Target, a DUF6794 domain-containing protein from Paenibacillus: MVNRKRFSSVEEAADHIIANDIDQSTRDHVLQLDRGELISLHFTLGMYVRNNYEVTITDDDPMFPTHPDDVSFKVLEEIHRKLKSDLYV

Starting design, an 84-residue minibinder: MSERDRRRLERFERYKEKVKEAIDKVEELGYSPFLIKSVKNQLRIVERNMRLLRNGEPAPDAEEMLRDMERLFDSGYFEEFMNQ

The predicted pose of the binder on its target:
């Protein structure tokens, strides 16, 4: 993926995806899941995030840097948190 | 074709089958059209990389993609997902 859109934080990527990419049925699907069930999205929405976006974690541990799959999962967790939050109506 | 490329093709063939299984599963479970399309798009990307390798053309993302799919599909979470 030579020309993926870049984000400098998990929160920025999650905001973009919620506002621009996912449809209502996908929001409803995500809202029905608890945190322990989010791994079920790794094979669908996680691959989408991986294939379309490059997300940087600014406070990453230099000895144990976050794997790109783990970064995409952090984006999924943030999407879930924001959809569950009163910050998104 | 180089031995590296031949081994990459064997790896891609394995994960192509897992992606096909995932597509069937998300369709069975009634996932949203967006989520189903996301898995189908992964299949198209896998098939494109396999064509590049077979033709001796550059496939610059091939190893990164294979490592990502290995982490994803060789985990116990994929088995758990398929057993829903």
């Amino acid at each position: 993926m030579v020309n993926r859109k870049r984000f400098s934080s998990v929160e920025e990527a999650a905001d973009h995806i919620i506002a621009n990419d996912i449809d209502q049925s996908t929001r409803d699907h995500v809202l029905q899941l608890d945190r322990g069930e989010l791994i079920s999205l790794h094979f669908t929405l996680g691959m989408y995030v991986r294939n379309n976006y490059e997300v940087t974690i600014t406070d990453d541990d230099p000895m144990f840097p976050t794997h790109p799959d783990d970064v995409s999962f952090k984006v999924l967790e943030e999407i879930h948190r924001k959809l569950k939050s009163d910050l998104y109506v | 074709m180089s031995e590296r490329d031949r081994r990459r093709l064997e790896r891609f063939e394995r994960y192509k089958e897992k992606v096909k299984e995932a597509i069937d599963k998300v369709e069975e479970l009634g996932y949203s059209p967006f989520l189903i399309k996301s898995v189908k798009n992964q299949l198209r990307i896998v098939e494109r990389n396999m064509r590049l390798l077979r033709n001796g053309e550059p496939a610059p993302d091939a190893e990164e993609m294979l490592r990502d799919m290995e982490r994803l599909f060789d985990s116990g979470y994929f088995e758990e997902f398929m057993n829903q």

The target's site combines nonpolar side chains (Ile39, Phe43, Leu45, Met47) with polar ones (Ser25, Thr26, His29, Thr44, Asn51) and a charged patch (Arg50, Asp69, Asp70). The binder covers it with helices 2 to 4 and the loop before helix 2.

Structures and effects alike are computational: a prediction of the interface, not an experiment, decides each outcome. Every step is made on, and compared with, the best design so far, called the reference.

## Step 1: Glu64→Gln

The predicted effect of this helix 3 change is negative. Glu64 grazes target Arg4 and Arg50, while glutamine brushes only Arg50. Removing the charge may cost a loose attraction to these arginines.

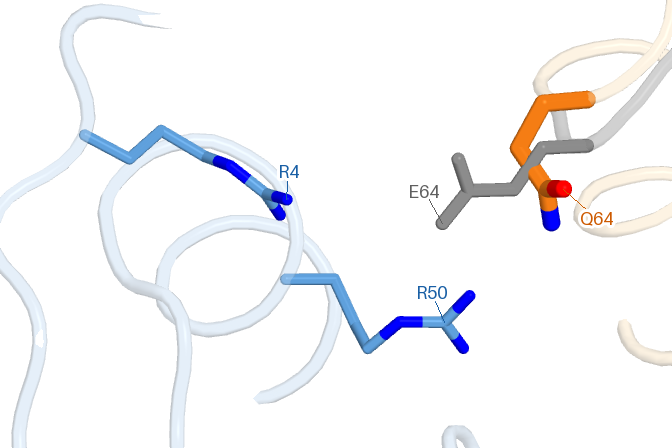
Glu64→Gln, with the old side chain in gray, the new in orange, and target Arg4 and Arg50 in blue. Each close-up shows one of several predicted models, with close polar atoms joined by dashes; the text follows the consensus of the predictions, so the two can differ.

## Step 2: Tyr31→Leu and Ser38→Phe

Together these have a strongly negative predicted effect. In the reference, loop residue Tyr31 rests against target His29 and Thr44, and Ser38 on helix 2 skims target Thr44 and Tyr48. The variant cannot be placed reliably. Crowding at 38 and loss of the ring at 31 are both plausible causes.

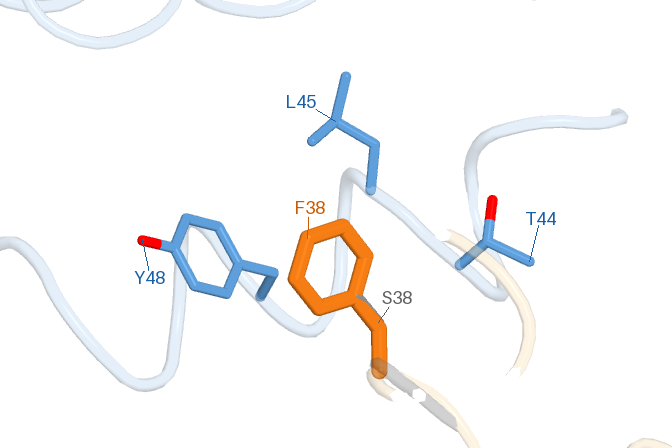
Ser38→Phe beside target Thr44, Leu45 and Tyr48.

## Step 3: Tyr31→Lys and Phe78→Leu

The prediction is again strongly negative. Lys31 trades tyrosine's packing for a hydrogen bond to target His29, and binder Leu35 loses touch with that histidine. On helix 4, Leu78 still meets target Phe43. Poorer packing around the loop may matter, but this step cannot separate the changes.

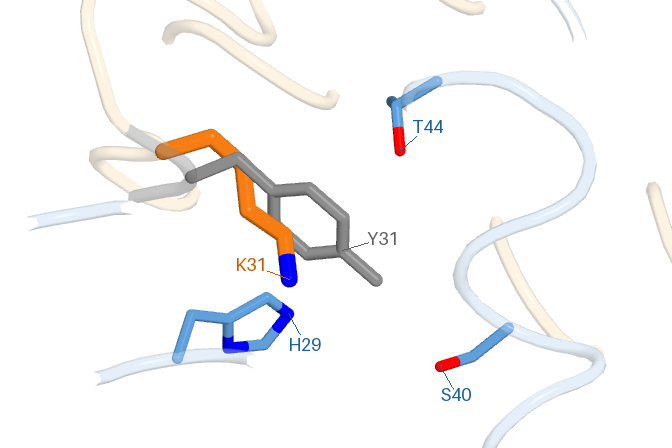
Tyr31→Lys with target His29, Ser40 and Thr44.

## Step 4: Ser38→Ala

This change has a positive predicted effect and enters the reference. Alanine, like serine, only skims target Thr44 and Tyr48, so the contacts do not explain the gain. Alanine's preference for helices may steady helix 2 without adding bulk.

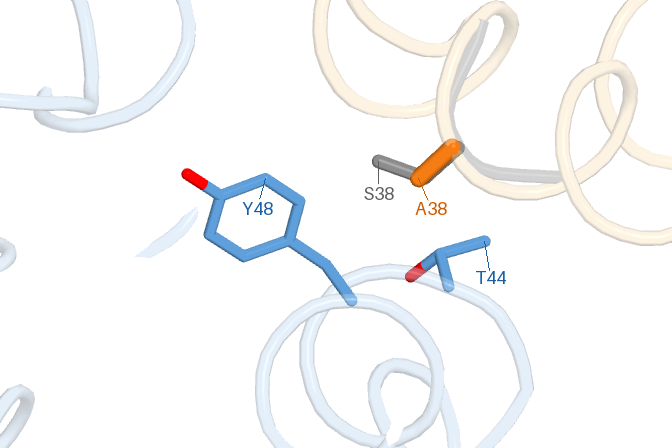
Ser38→Ala near target Thr44 and Tyr48.

## Step 5: Gln42→Asn

Shortening this helix 2 amide is predicted to be negative. Both versions touch target Met47 and hydrogen-bond to target Asn51. Elsewhere new salt bridges form, but binder Asp61 and Asp68 lose packing against target Met1 and Arg50, respectively. The shorter side chain may keep its bond at the expense of the surrounding fit.

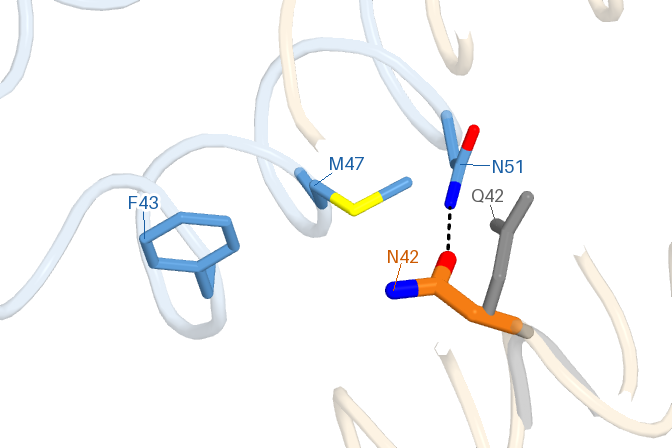
Gln42→Asn with target Phe43, Met47 and Asn51.

## Step 6: Asp68→Gln and Tyr77→Glu

The pair's predicted effect is positive, and both changes are carried forward. Asp68 on helix 3 forms a salt bridge with target Arg50 but lies near the like charge of target Asp69. Neutral glutamine still leans on Arg50, and binder Arg71 gains a salt bridge to target Asp70. On helix 4, Glu77 keeps tyrosine's contact with target Ile39 but not Phe43. Relief of repulsion is a reasonable explanation, though neither change is tested alone.

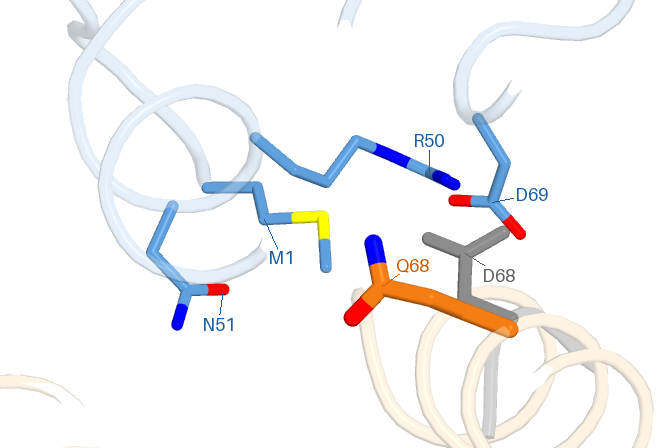
Asp68→Gln among target Arg50, Asn51 and Asp69.

## Step 7: Arg71→His

The predicted effect is neutral, so arginine stays on helix 3. Histidine still lies against target His67, but replaces the salt bridges to target Asp69 and Asp70 with a hydrogen bond to Asp69. Those charge pairs appear replaceable.

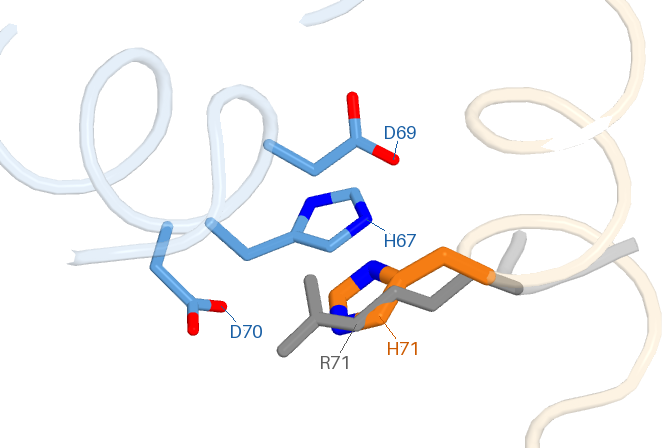
Arg71→His facing target His67, Asp69 and Asp70.

## Step 8: Phe34→Tyr

Adding a hydroxyl here has a strongly negative predicted effect. Phe34 on helix 2 nestles against target Asp21, Ile22 and Tyr48, whereas the tyrosine variant has no dependable modelled position. This spot may lack the room or the bonding partner that a hydroxyl needs.

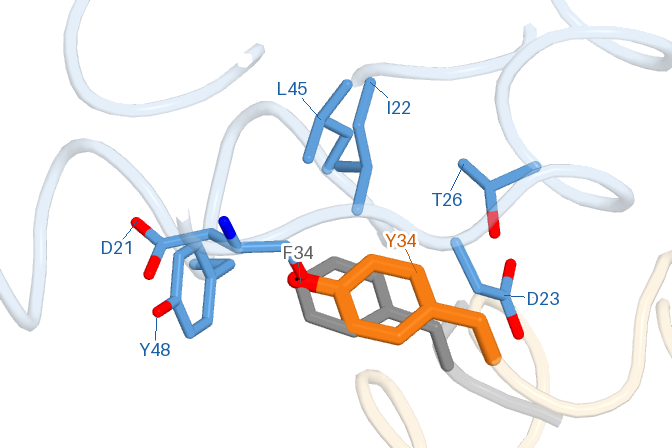
Phe34→Tyr with target Asp21, Ile22, Tyr48 and their neighbours.

## Step 9: Val39→Leu

The prediction for this helix 2 change is strongly negative. Valine sits against target Thr44, and leucine also reaches target Met47. Added contact does not account for the loss; perhaps the longer side chain strains a close fit.

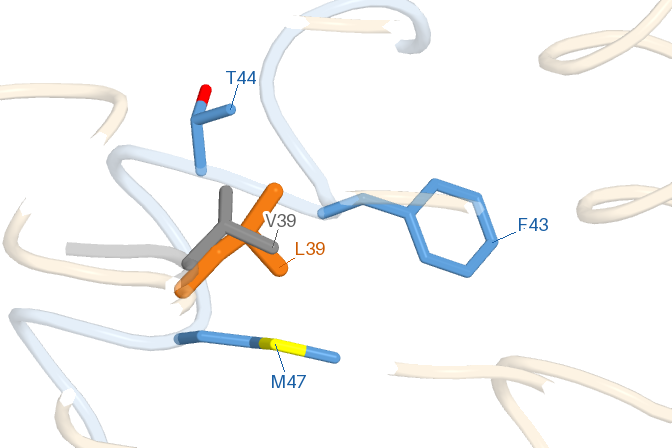
Val39→Leu beside target Phe43, Thr44 and Met47.

## Step 10: Leu35→Ile

Exchanging these isomers gives a negative predicted effect. Leu35 on helix 2 fits among target Thr26, His29, Thr44 and Leu45. Isoleucine no longer reaches Leu45, although neighbouring binder residues gain contacts. Branching closer to the backbone probably suits this pocket less well.

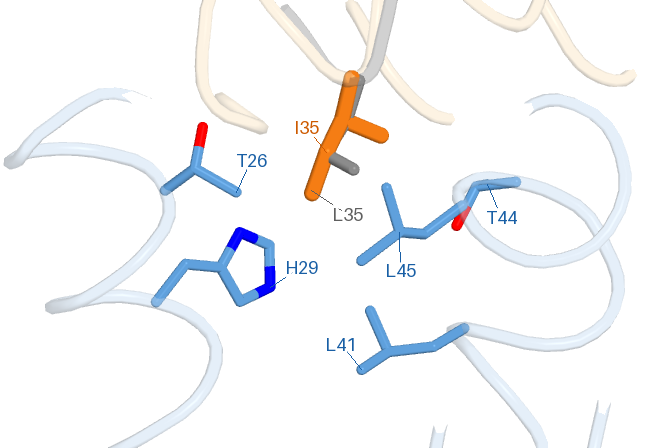
Leu35→Ile among target Thr26, His29, Thr44 and Leu45.

## Step 11: Ala38→Ile and Glu77→Ala

A strongly negative predicted effect follows. Ile38 presses against target Thr44, Leu45, Met47 and Tyr48, while binder Ile45 loses target Asn51. Ala77 still touches target Ile39. Bulk at 38 may shift helix 2, which would fit step 2, but both steps include a second change.

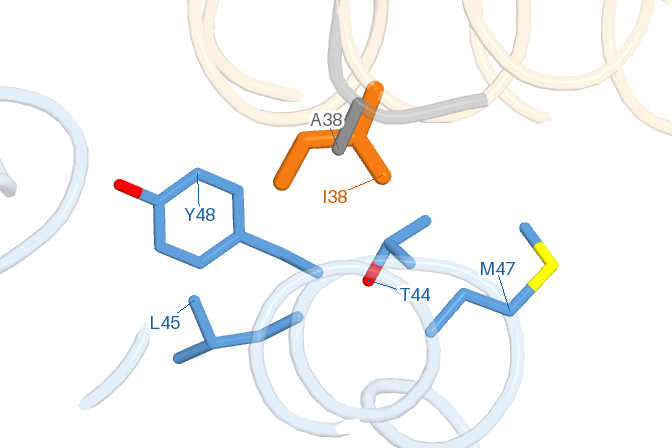
Ala38→Ile with target Thr44, Leu45, Met47 and Tyr48.

## Step 12: Gln42→Leu and Ile45→Trp

For this helix 2 pair, the prediction is strongly negative. In the reference both residues meet target Asn51, Gln42 through a hydrogen bond. Leucine cannot make that bond and tryptophan needs much more room, but the variant's placement is too uncertain to assign a cause.

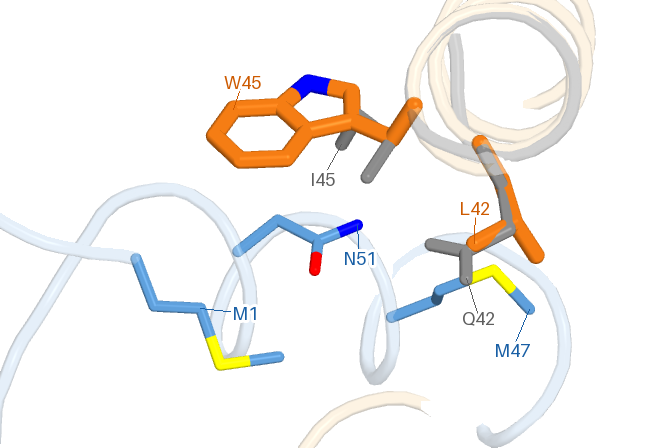
Gln42→Leu and Ile45→Trp, laid onto the earlier design's pose, near target Met1, Met47 and Asn51.

## Step 13: Gln68→Asn

The shorter amide has a negative predicted effect. Its contact moves from target Arg50 to target Asp69. Neutrality alone thus seems insufficient at binder position 68, where glutamine offers more reach than either asparagine or aspartate.

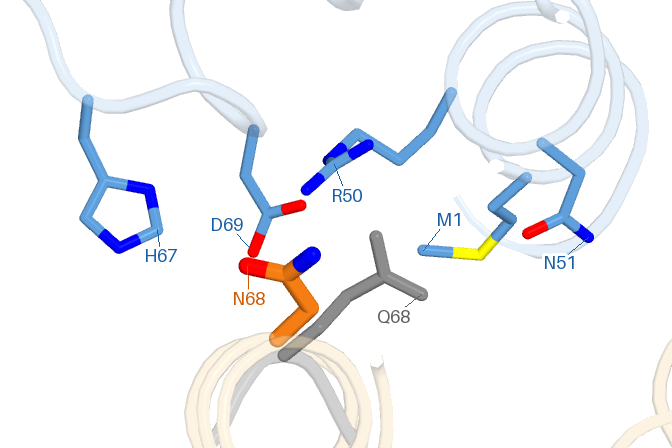
Gln68→Asn with target Arg50, Asn51, His67 and Asp69.

## Step 14: Met65→Arg and Phe78→His

These changes come out negative in the prediction. On helix 3, Arg65 gives up methionine's contact with target Met1 and hydrogen-bonds to target Asn51, as binder Gln68 now does too. His78 remains against target Phe43. The new bonds may not repay the loss of nonpolar surface at one or both positions.

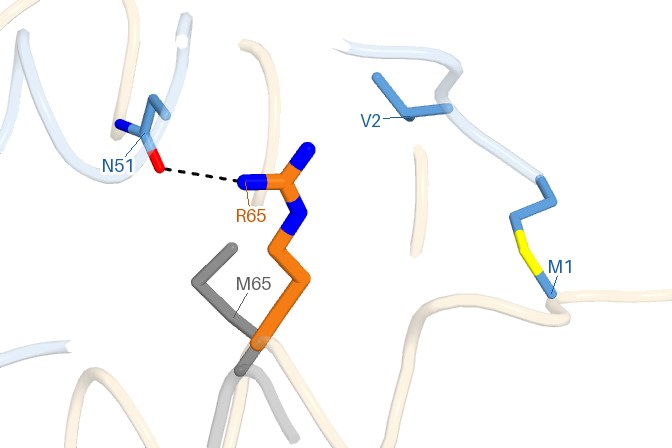
Met65→Arg near target Met1, Val2 and Asn51.

## Step 15: Ser32→Pro

The predicted effect is positive, and proline joins the reference. Ser32 touches target Ser25 and hydrogen-bonds to target Thr26. Proline gives up that bond but lies against both residues and target His29. Farther away, binder Phe73 and Glu77 gain contact with target Phe43. The ring may both fill space and stiffen the loop entering helix 2.

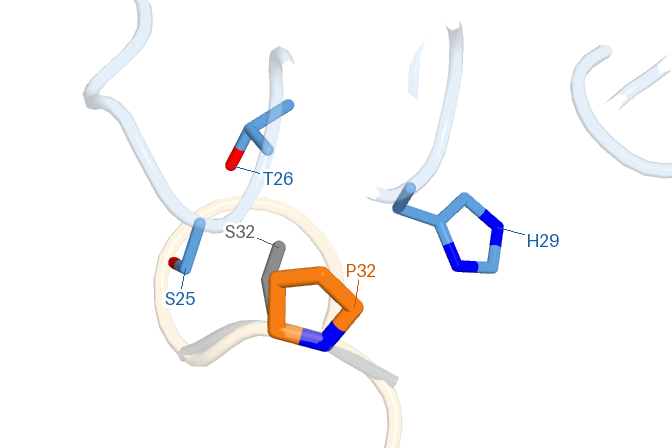
Ser32→Pro beside target Ser25, Thr26 and His29.

## Step 16: Phe78→Leu

On its own, this change is predicted to be negative. Both side chains touch target Phe43, but an aromatic ring probably matches it better. The larger loss in step 3 suggests that Tyr31→Lys also does harm, although the references differ.

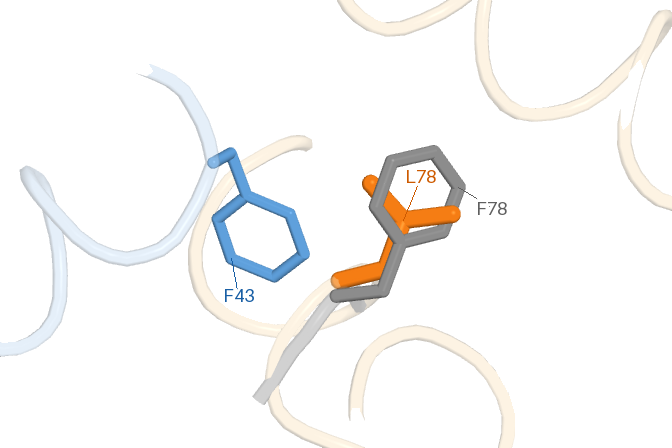
Phe78→Leu next to target Phe43.

## Final design

The best design overall: MSERDRRRLERFERYKEKVKEAIDKVEELGYPPFLIKAVKNQLRIVERNMRLLRNGEPAPDAEEMLRQMERLFDSGEFEEFMNQ

It carries Ser32→Pro, Ser38→Ala, Asp68→Gln and Tyr77→Glu. Their combined predicted effect relative to the start is strongly positive, and the interface is modelled with confidence.

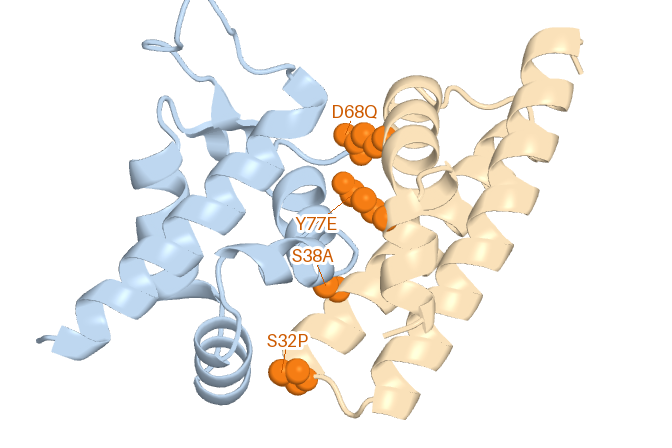
The final complex, with the target in pale blue, the binder in pale orange and side chains that differ from the start as orange spheres.

## What this target wants

The predictions favor closely fitted packing along the binder's loop and helix 2: Tyr31 and Pro32 against target His29, Phe34 by target Ile22 and Tyr48, and Leu35 reaching target Leu45. Facing target Thr44, they favor small side chains, alanine at 38 and valine at 39. Binder Leu72, Phe73, Phe78 and Phe81 surround target Phe43; of these only 78 is varied, and phenylalanine fares best.

At the polar edge, the predictions favor glutamine at binder positions 42 and 68, long enough to meet target Asn51 and Arg50, respectively, and an acid at 64. Position 71 accepts arginine or histidine, while the separate value of Glu77 is unresolved.

They disfavor a hydroxyl on binder Phe34, isoleucine at 35, shortened amides at 42 and 68, and extra bulk at 39 and probably 38, even where that bulk adds contacts.